Client: The target is PPOX class F420-dependent oxidoreductase, from Candidatus Bathyarchaeota archaeon.
Target sequence: METRNTTQPAGVDPPTAKLADLAAEQYLVIETYRKNGDPVRTPVWFVEHQGIIYVRTNRDTGKVKRIRRNPHVRIAPSTARGIPKSDWIEAEAIIIASEGEAKAAFSLLKTKYGIQYRLIRFIHWLQTRKDRSVALRIRI
Starting binder sequence: MDELEELKLGNLIKEALDELLKEEGYSSARLAKALNKNDDYDDDDDDYSYYFRFYLYPDNGKPVYVLDIYINSDGDANIEIKEVKQ

A model of the two together, with the target as the first chain:
Amino acid sequence: METRNTTQPAGVDPPTAKLADLAAEQYLVIETYRKNGDPVRTPVWFVEHQGIIYVRTNRDTGKVKRIRRNPHVRIAPSTARGIPKSDWIEAEAIIIASEGEAKAAFSLLKTKYGIQYRLIRFIHWLQTRKDRSVALRIRI
Amino acid sequence: MDELEELKLGNLIKEALDELLKEEGYSSARLAKALNKNDDYDDDDDDYSYYFRFYLYPDNGKPVYVLDIYINSDGDANIEIKEVKQ
């Protein structure tokens, strides 16, 4: 991670310890910001892989619009309703442009969530009748 | 999402859920009502929240589960499953 807070002094604990704490969690809440700076908190599924957090979401949602404008976010493990379970972690979210990286992220998410992933993908298909997914890369 | 769209979506979700659960020896019962709308009025942003609750009943002595589904108007959905304690 180390993008928004790259000014951290030498010797600060690496973000890997915080990532390990997240690995068993089902949800993150992502706090993104409106034009006026007001926070918006949205729960997401996520997977951690090799120090990177990946999220699948619809490209047409408010969270994606807000991230395009301001990639600085805060994240925390959460309930399905987005209630944080622990302290906020500063992070940077980037919309993945590489089709190959996005597909790899989706495969990781499918593996993590199993049959729930199938149900959710069906629900998304019902809403739009096409796949509007993007992958987010989140670094602490 | 209006009330009619919610009902249609809930019915379709139930049909898909029952198909998925058949191999697990479960069936679903009852639809939950949607949650309150998310009143996010940022001009760049239009998010809504809906809520469905299903009870998952086994063919045998397996646990009963409750399945909560939270959906915004753009089709993003989050699921929570928990065992119903006696």

Consultant: Every structure and every outcome discussed here is computed by a structure prediction model; no assay has measured any of it.

Client: The starting design is the first reference. Trial 1 combines two mutations in the binder's strand 4, D76R and N78R. What do they replace?

Consultant: Binder D76 forms a salt bridge with target K63 and hydrogen bonds to T57 and the backbone of N58. N78 packs against target Y27 and hydrogen-bonds to the backbone of P43. The double mutant is predicted to bind worse, so the reference stays. The model gives no reliable placement for either arginine. A likely factor is charge: R76 would bring a positive group towards K63, where the aspartate offered a negative one.

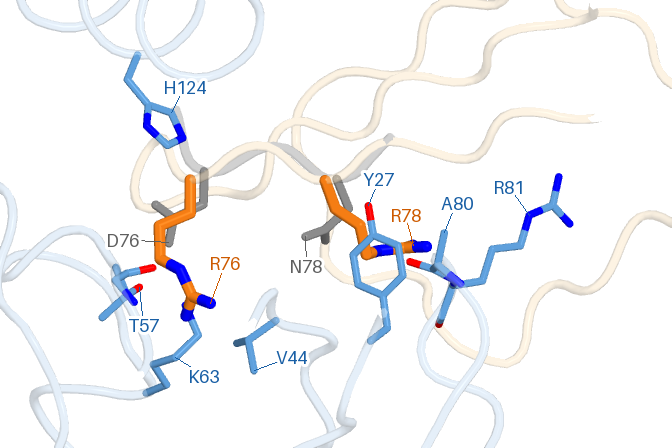
D76R and N78R laid onto the earlier design's pose, with the old side chains in gray, the new ones in orange and target residues including Y27, T57 and K63 in blue. Dashes in these pictures mark polar contacts in a single prediction; a bond that most other predictions lack is treated as absent in the text.

Client: Trial 2 pairs D44G, in a loop, with I81K, in strand 4.

Consultant: D44 makes salt bridges with target K35 and R69, and it packs on K65 while its backbone hydrogen-bonds to K65's. I81 packs on target Q116. Predicted binding is essentially unchanged, and the reference is kept. With no dependable pose for the variant, the contacts cannot explain why losing an acid here costs so little.

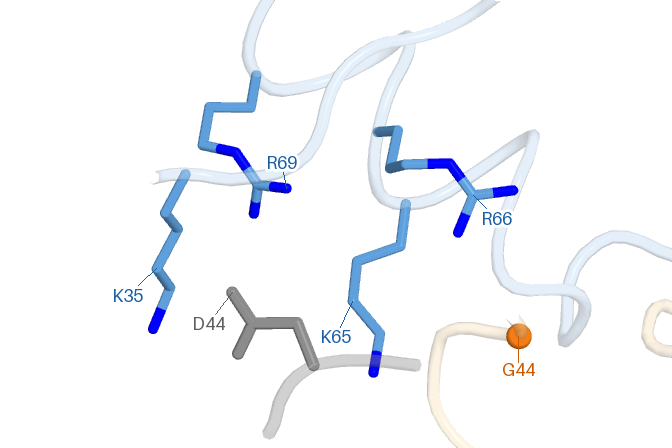
D44G laid onto the earlier design's pose, near target K35, K65, R66 and R69.

Client: Trial 3 is L20D in helix 1 with Y70F in strand 3.

Consultant: L20 packs on target L119, and Y70 lies against A80 and R81. Together the mutations are expected to reduce affinity, so neither is carried forward. The new contacts are unresolved. A charged aspartate probably suits the greasy surface of L119 poorly, though the trial cannot separate that from the loss of tyrosine's hydroxyl.

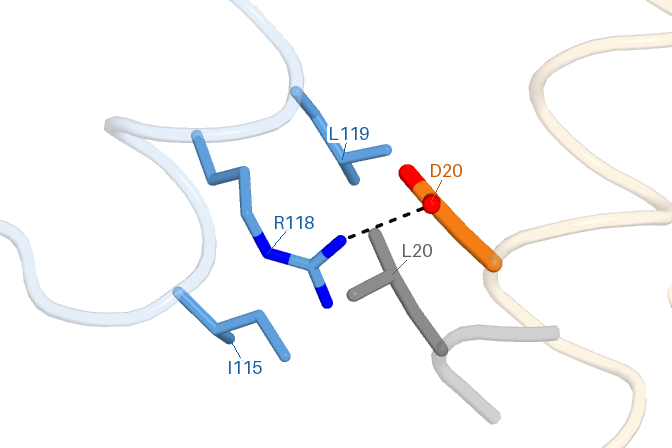
L20D in helix 1, near target I115, R118 and L119.

Client: Trial 4 returns to both positions with L20P and Y70L.

Consultant: The old contacts are the same: L20 on target L119, Y70 on A80 and R81. This pair is also less likely to bind, by the model, and the reference stands. No trustworthy pose shows what replaces those contacts. Proline tends to disrupt helices, which may matter at position 20, but Y70L also removes an aromatic ring, so the blame cannot be assigned.

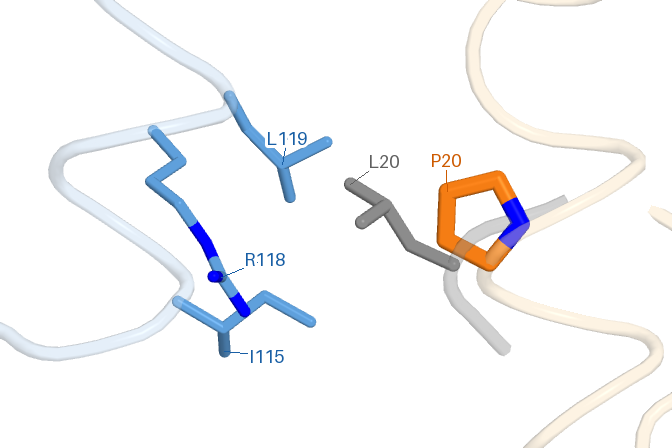
L20P in helix 1, near target I115, R118 and L119.

Client: Trial 5 changes strand 4 twice, with D76L and I79W.

Consultant: D76 holds the salt bridge to target K63 and the hydrogen bonds to T57 and N58. I79 packs on L119 and I120, and its backbone hydrogen-bonds to Y27. The combination is computed to be unfavorable and is dropped. The variant's contacts are uncertain, but leucine cannot form a salt bridge with K63, which may be part of the cost. Tryptophan's added bulk at 79 could be another part.

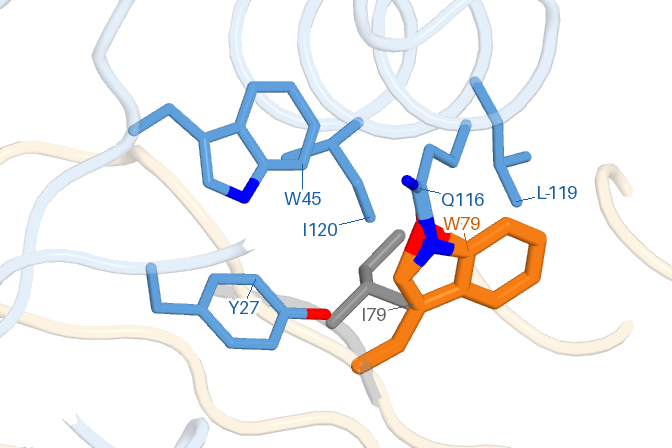
I79W in strand 4, near target Y27, W45, Q116, L119 and I120.

Client: Trial 6 makes gentler swaps: I69V in strand 3 and I79L in strand 4.

Consultant: I69 packs on target I123, while I79 has the contacts just described. The model sees no real difference in binding, so the reference remains the starting design. The pose is not dependable enough to compare contacts. Both swaps keep an uncharged, hydrophobic side chain, which plausibly explains the small effect.

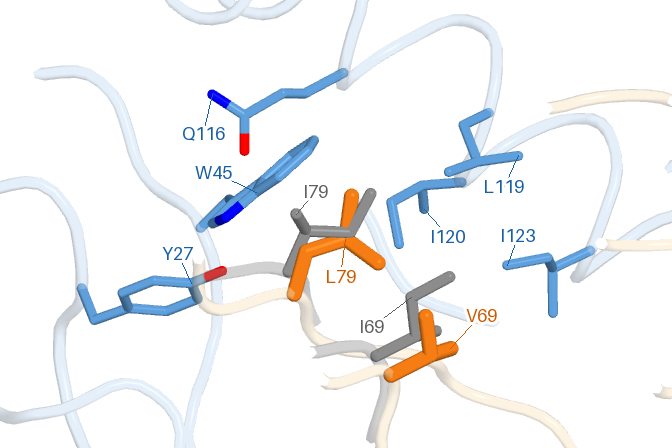
I79L and I69V, near target Y27, W45, Q116, L119, I120 and I123.

Client: Trial 7 is Y70W in strand 3 with D74E in a loop.

Consultant: Y70 packs on target A80 and R81. D74 packs on T61, and its backbone hydrogen-bonds to N58. Predicted binding is stronger, and both mutations enter the reference. W70 still covers A80 and R81. E74 stays on T61, and its side chain now hydrogen-bonds to the backbone of G62, in place of the N58 bond. The larger aromatic and the longer acid may both help, but the trial does not isolate either.

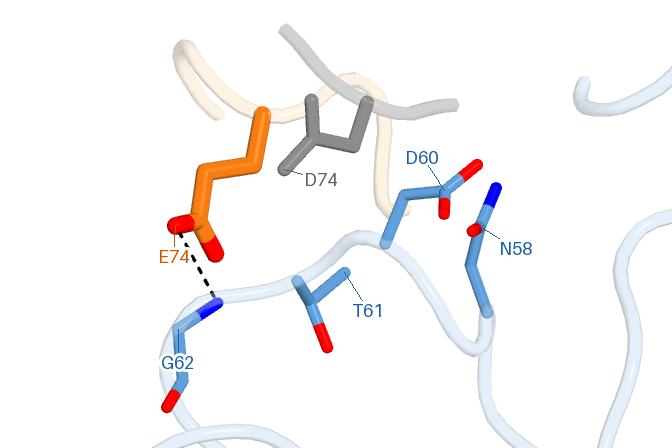
D74E in the loop, near target N58, D60, T61 and G62.

Client: With W70 and E74 in place, trial 8 tests L17W in helix 1 and A77Y in strand 4.

Consultant: L17 packs on target L119. A77 packs on I123, and its backbone hydrogen-bonds to H124. The pair is predicted to bind far worse, so the reference is unchanged. The model does not settle the new contacts. Both replacements are much larger than the originals, and crowding is a reasonable suspicion.

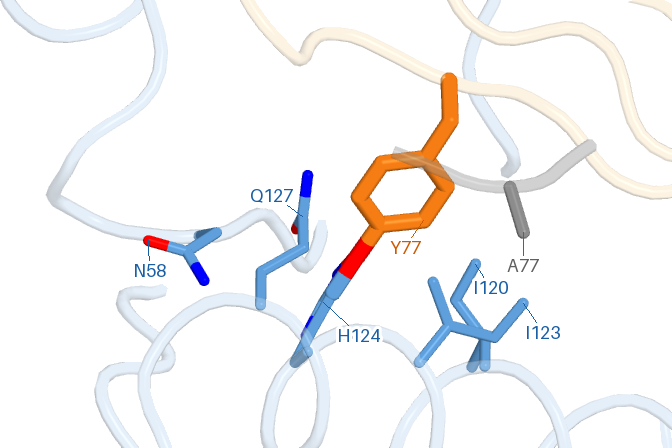
A77Y in strand 4, near target N58, I120, I123, H124 and Q127.

Client: Trial 9 joins A16K in helix 1 to I79L in strand 4.

Consultant: A16 packs on target F122. I79 packs on W45, Q116, L119 and I120, with its backbone bonded to Y27. This pair is much more likely to bind, by the model, and both mutations join the reference. K16 still packs on F122. L79 keeps the Y27 bond and its other neighbors but gives up L119, while binder L9 regains contact with target L126. Lysine's long carbon chain may cover F122 better than alanine does, though the gain belongs to the pair.

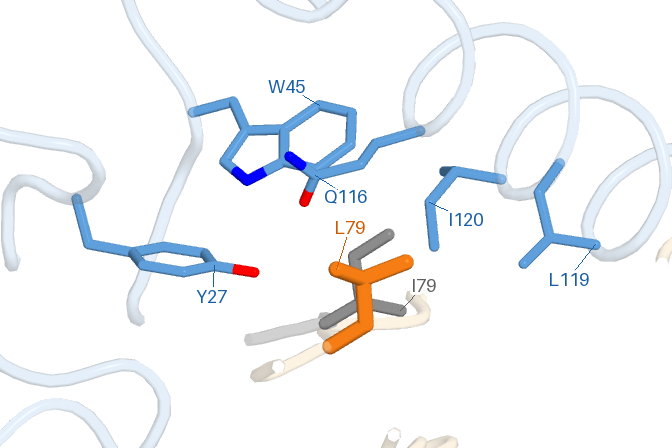
I79L in strand 4, near target Y27, W45, Q116, L119 and I120.

Client: Trial 10 changes the same two positions again, with K16L and L79H.

Consultant: In the reference, K16 packs on target F122, and L79 packs on W45, Q116 and I120. Affinity is expected to fall sharply, so K16 and L79 stay. No firm pose is available for the new side chains. Histidine is more polar than leucine and may suit the hydrophobic part of that surface less well, but K16L could contribute too.

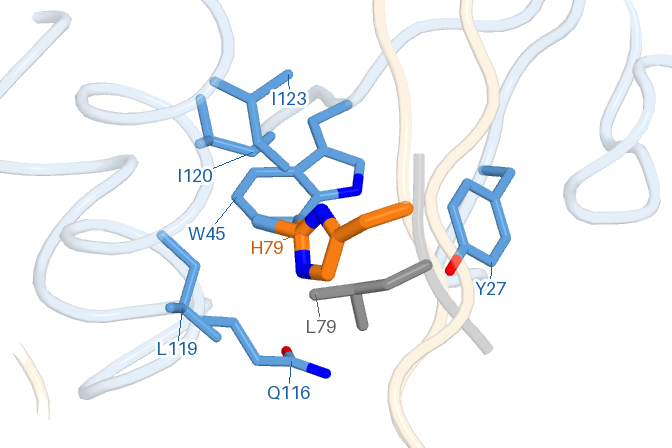
L79H in strand 4, near target Y27, W45, Q116, L119, I120 and I123.

Client: Trial 11 makes two helix 1 mutations, I13V and L17W.

Consultant: I13 packs on target I123, and L17 now only grazes L119. The variant is computed to be strongly unfavorable, and the reference holds. V13 still packs on I123, and W17 actually gains contact with I115 and L119, while binder L20 loses I115. More contact at position 17 therefore does not mean better predicted binding. Tryptophan's bulk may disturb its neighbors.

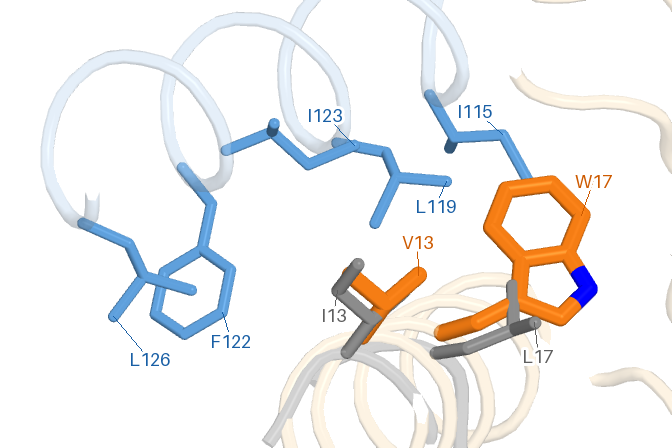
I13V and L17W in helix 1, near target I115, L119, F122, I123 and L126.

Client: Trial 12 pairs K16V in helix 1 with D46R in a loop.

Consultant: K16 packs on target F122; D46 has no steady contact. The pair is predicted to bind far worse and is not adopted. V16 still reaches F122, but R46 comes only marginally near target R81. Two positive charges there would repel, which may contribute, as may the loss of lysine at 16.

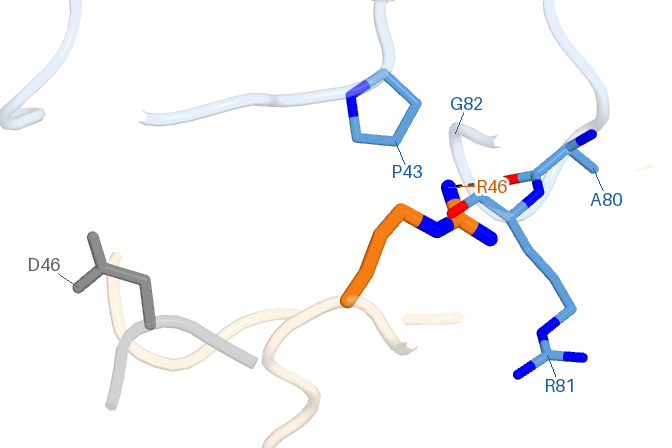
D46R, with the old binder laid onto the new pose, near target P43, A80, R81 and G82.

Client: Trial 13 tries D46E in that loop and D76S in strand 4.

Consultant: D46 again starts without a steady contact, and D76 has a salt bridge with target K63. Predicted binding barely moves, so the reference is retained. E46 packs on R81 and forms a salt bridge with it, whereas S76 leaves only faint contact with T61, K63 and H124. One salt bridge gained and one lost may roughly cancel.

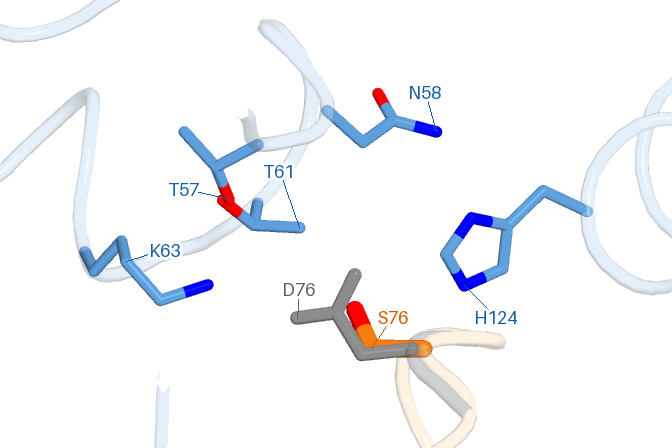
D76S in strand 4, near target T57, N58, T61, K63 and H124.

Client: Trial 14 is L21M in helix 1 with L67R in strand 3.

Consultant: L21 lightly touches target I115, and L67 lightly touches L119. The model rates the pair far less likely to bind, and the reference stays. M21 behaves much as L21 did. R67 forms a hydrogen bond with Q116, yet that evidently does not rescue the variant. Placing a charge where a hydrophobic side chain sat is a possible cause.

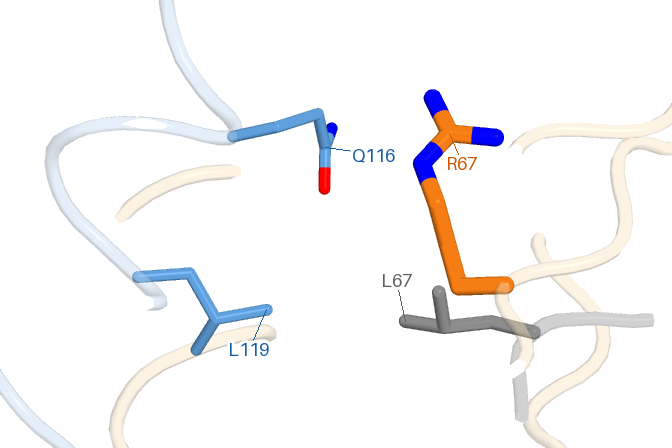
L67R in strand 3, near target Q116 and L119.

Client: Trial 15 combines K16E in helix 1 with A77L in strand 4.

Consultant: K16 packs on target F122. A77 packs on I123, with its backbone bonded to H124. Predicted binding is far weaker, so both mutations are left out. E16 still touches F122. L77 spreads over I120, I123 and H124, but the backbone bond to H124 disappears and binder I71 loses I123. The larger side chain at 77 may shift the strand's fit, though K16E is not excluded.

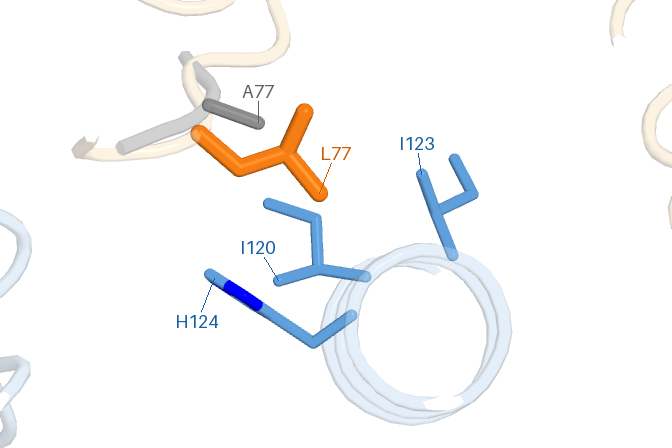
A77L in strand 4, near target I120, I123 and H124.

Client: Trial 16 sets E6V in helix 1 beside D76E in strand 4.

Consultant: E6 has no steady target contact, and D76 has its salt bridge with target K63. The pair is predicted to bind better, and both mutations are carried forward. V6 still touches nothing steadily. E76 keeps the K63 salt bridge, adds a hydrogen bond to T57 and packs on T61. Glutamate's extra length plausibly helps it reach these neighbors, although E6V is not ruled out as a contributor.

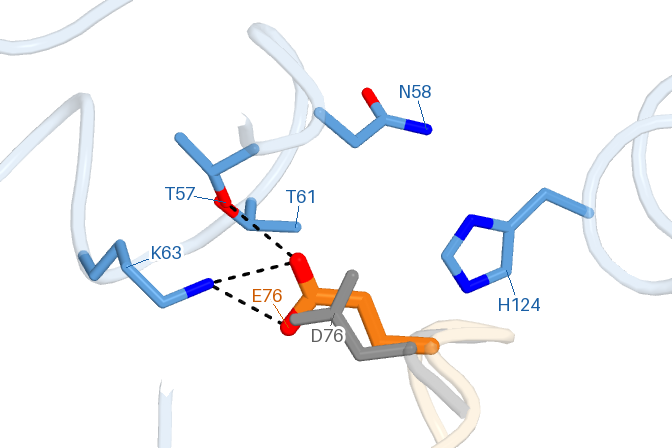
D76E in strand 4, near target T57, N58, T61, K63 and H124.

Client: From that reference, trial 17 makes D45P in a loop and G75N in strand 4.

Consultant: D45 has no steady contact, while G75 lightly touches target H124 and Q127. The change in predicted affinity is negligible, and the reference is kept. P45 only skims R81. N75 packs on Q127 and hydrogen-bonds to it, but the added contact brings no visible benefit.

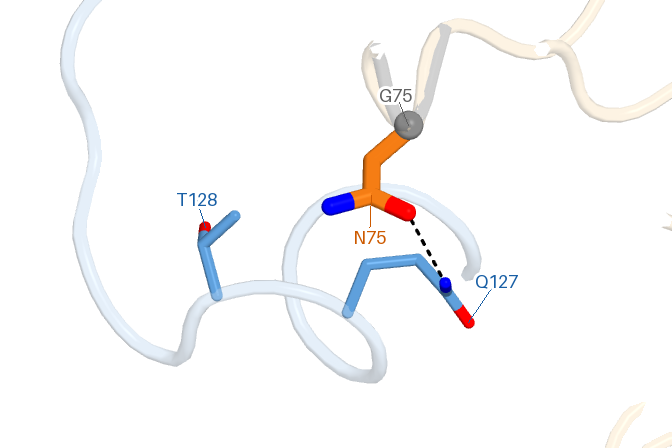
G75N in strand 4, near target Q127 and T128.

Client: Trial 18 is Y50W in strand 2 with E74N in the loop.

Consultant: Y50 has no steady target contact. E74 packs on target T61, and its side chain hydrogen-bonds to the backbone of G62. The variant is expected to have reduced affinity, so the reference is unchanged. W50 remains without a steady contact. N74 stays on T61 but loses the G62 bond, perhaps because asparagine is shorter.

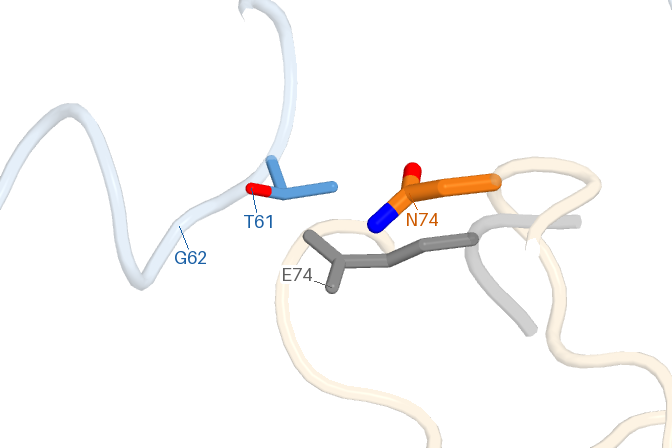
E74N in the loop, near target T61 and G62.

Client: Which design stands best overall?

Consultant: The reference from trial 16, carrying E6V, A16K, Y70W, D74E, D76E and I79L. The model rates it far more likely to bind than the starting design.
Best design sequence: MDELEVLKLGNLIKEKLDELLKEEGYSSARLAKALNKNDDYDDDDDDYSYYFRFYLYPDNGKPVYVLDIWINSEGEANLEIKEVKQ

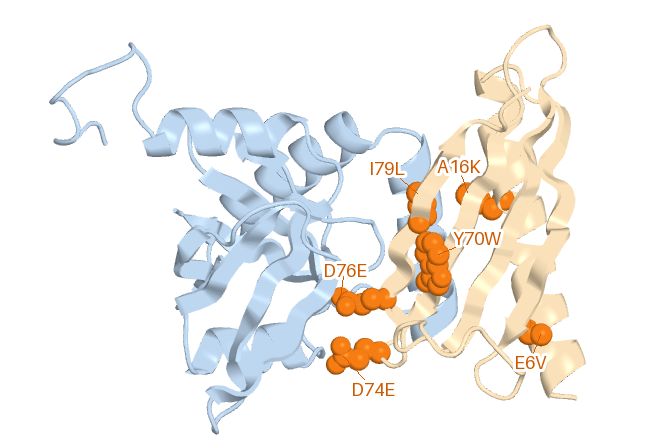
The whole complex, with the target in pale blue, the binder in pale orange and the side chains that differ from the start as orange spheres.

Client: What does this target want from a binder?

Consultant: The predictions favor a hydrophobic core with acids around it. In helix 1, L12, I13, L17 and L20 meet target L126, I123, L119 and I115. Keep them hydrophobic and avoid oversizing: both trials with L17W fare far worse, and both that replace L20 fare worse, always alongside another mutation. At 16, lysine over F122 looks best; leucine, valine and glutamate all appear in far worse pairs.

In strand 3, position 70 favors a broad aromatic, tryptophan, against A80 and R81. In strand 4, keep 77 small, since tyrosine and leucine both appear in far worse pairs. At 79, leucine is favored, while tryptophan and histidine appear in losing pairs.

Opposite K63, position 76 favors an acid, with glutamate ahead of aspartate; arginine and leucine sit in worse pairs, though serine is tolerated beside D46E. Glutamate suits 74, near T61 and G62. Near R81, position 46 favors an acid over arginine. Not every acid matters equally, as D44G costs little in its pair. Extra contacts alone are no guide: W17, R67 and N75 all gain some without improving the prediction.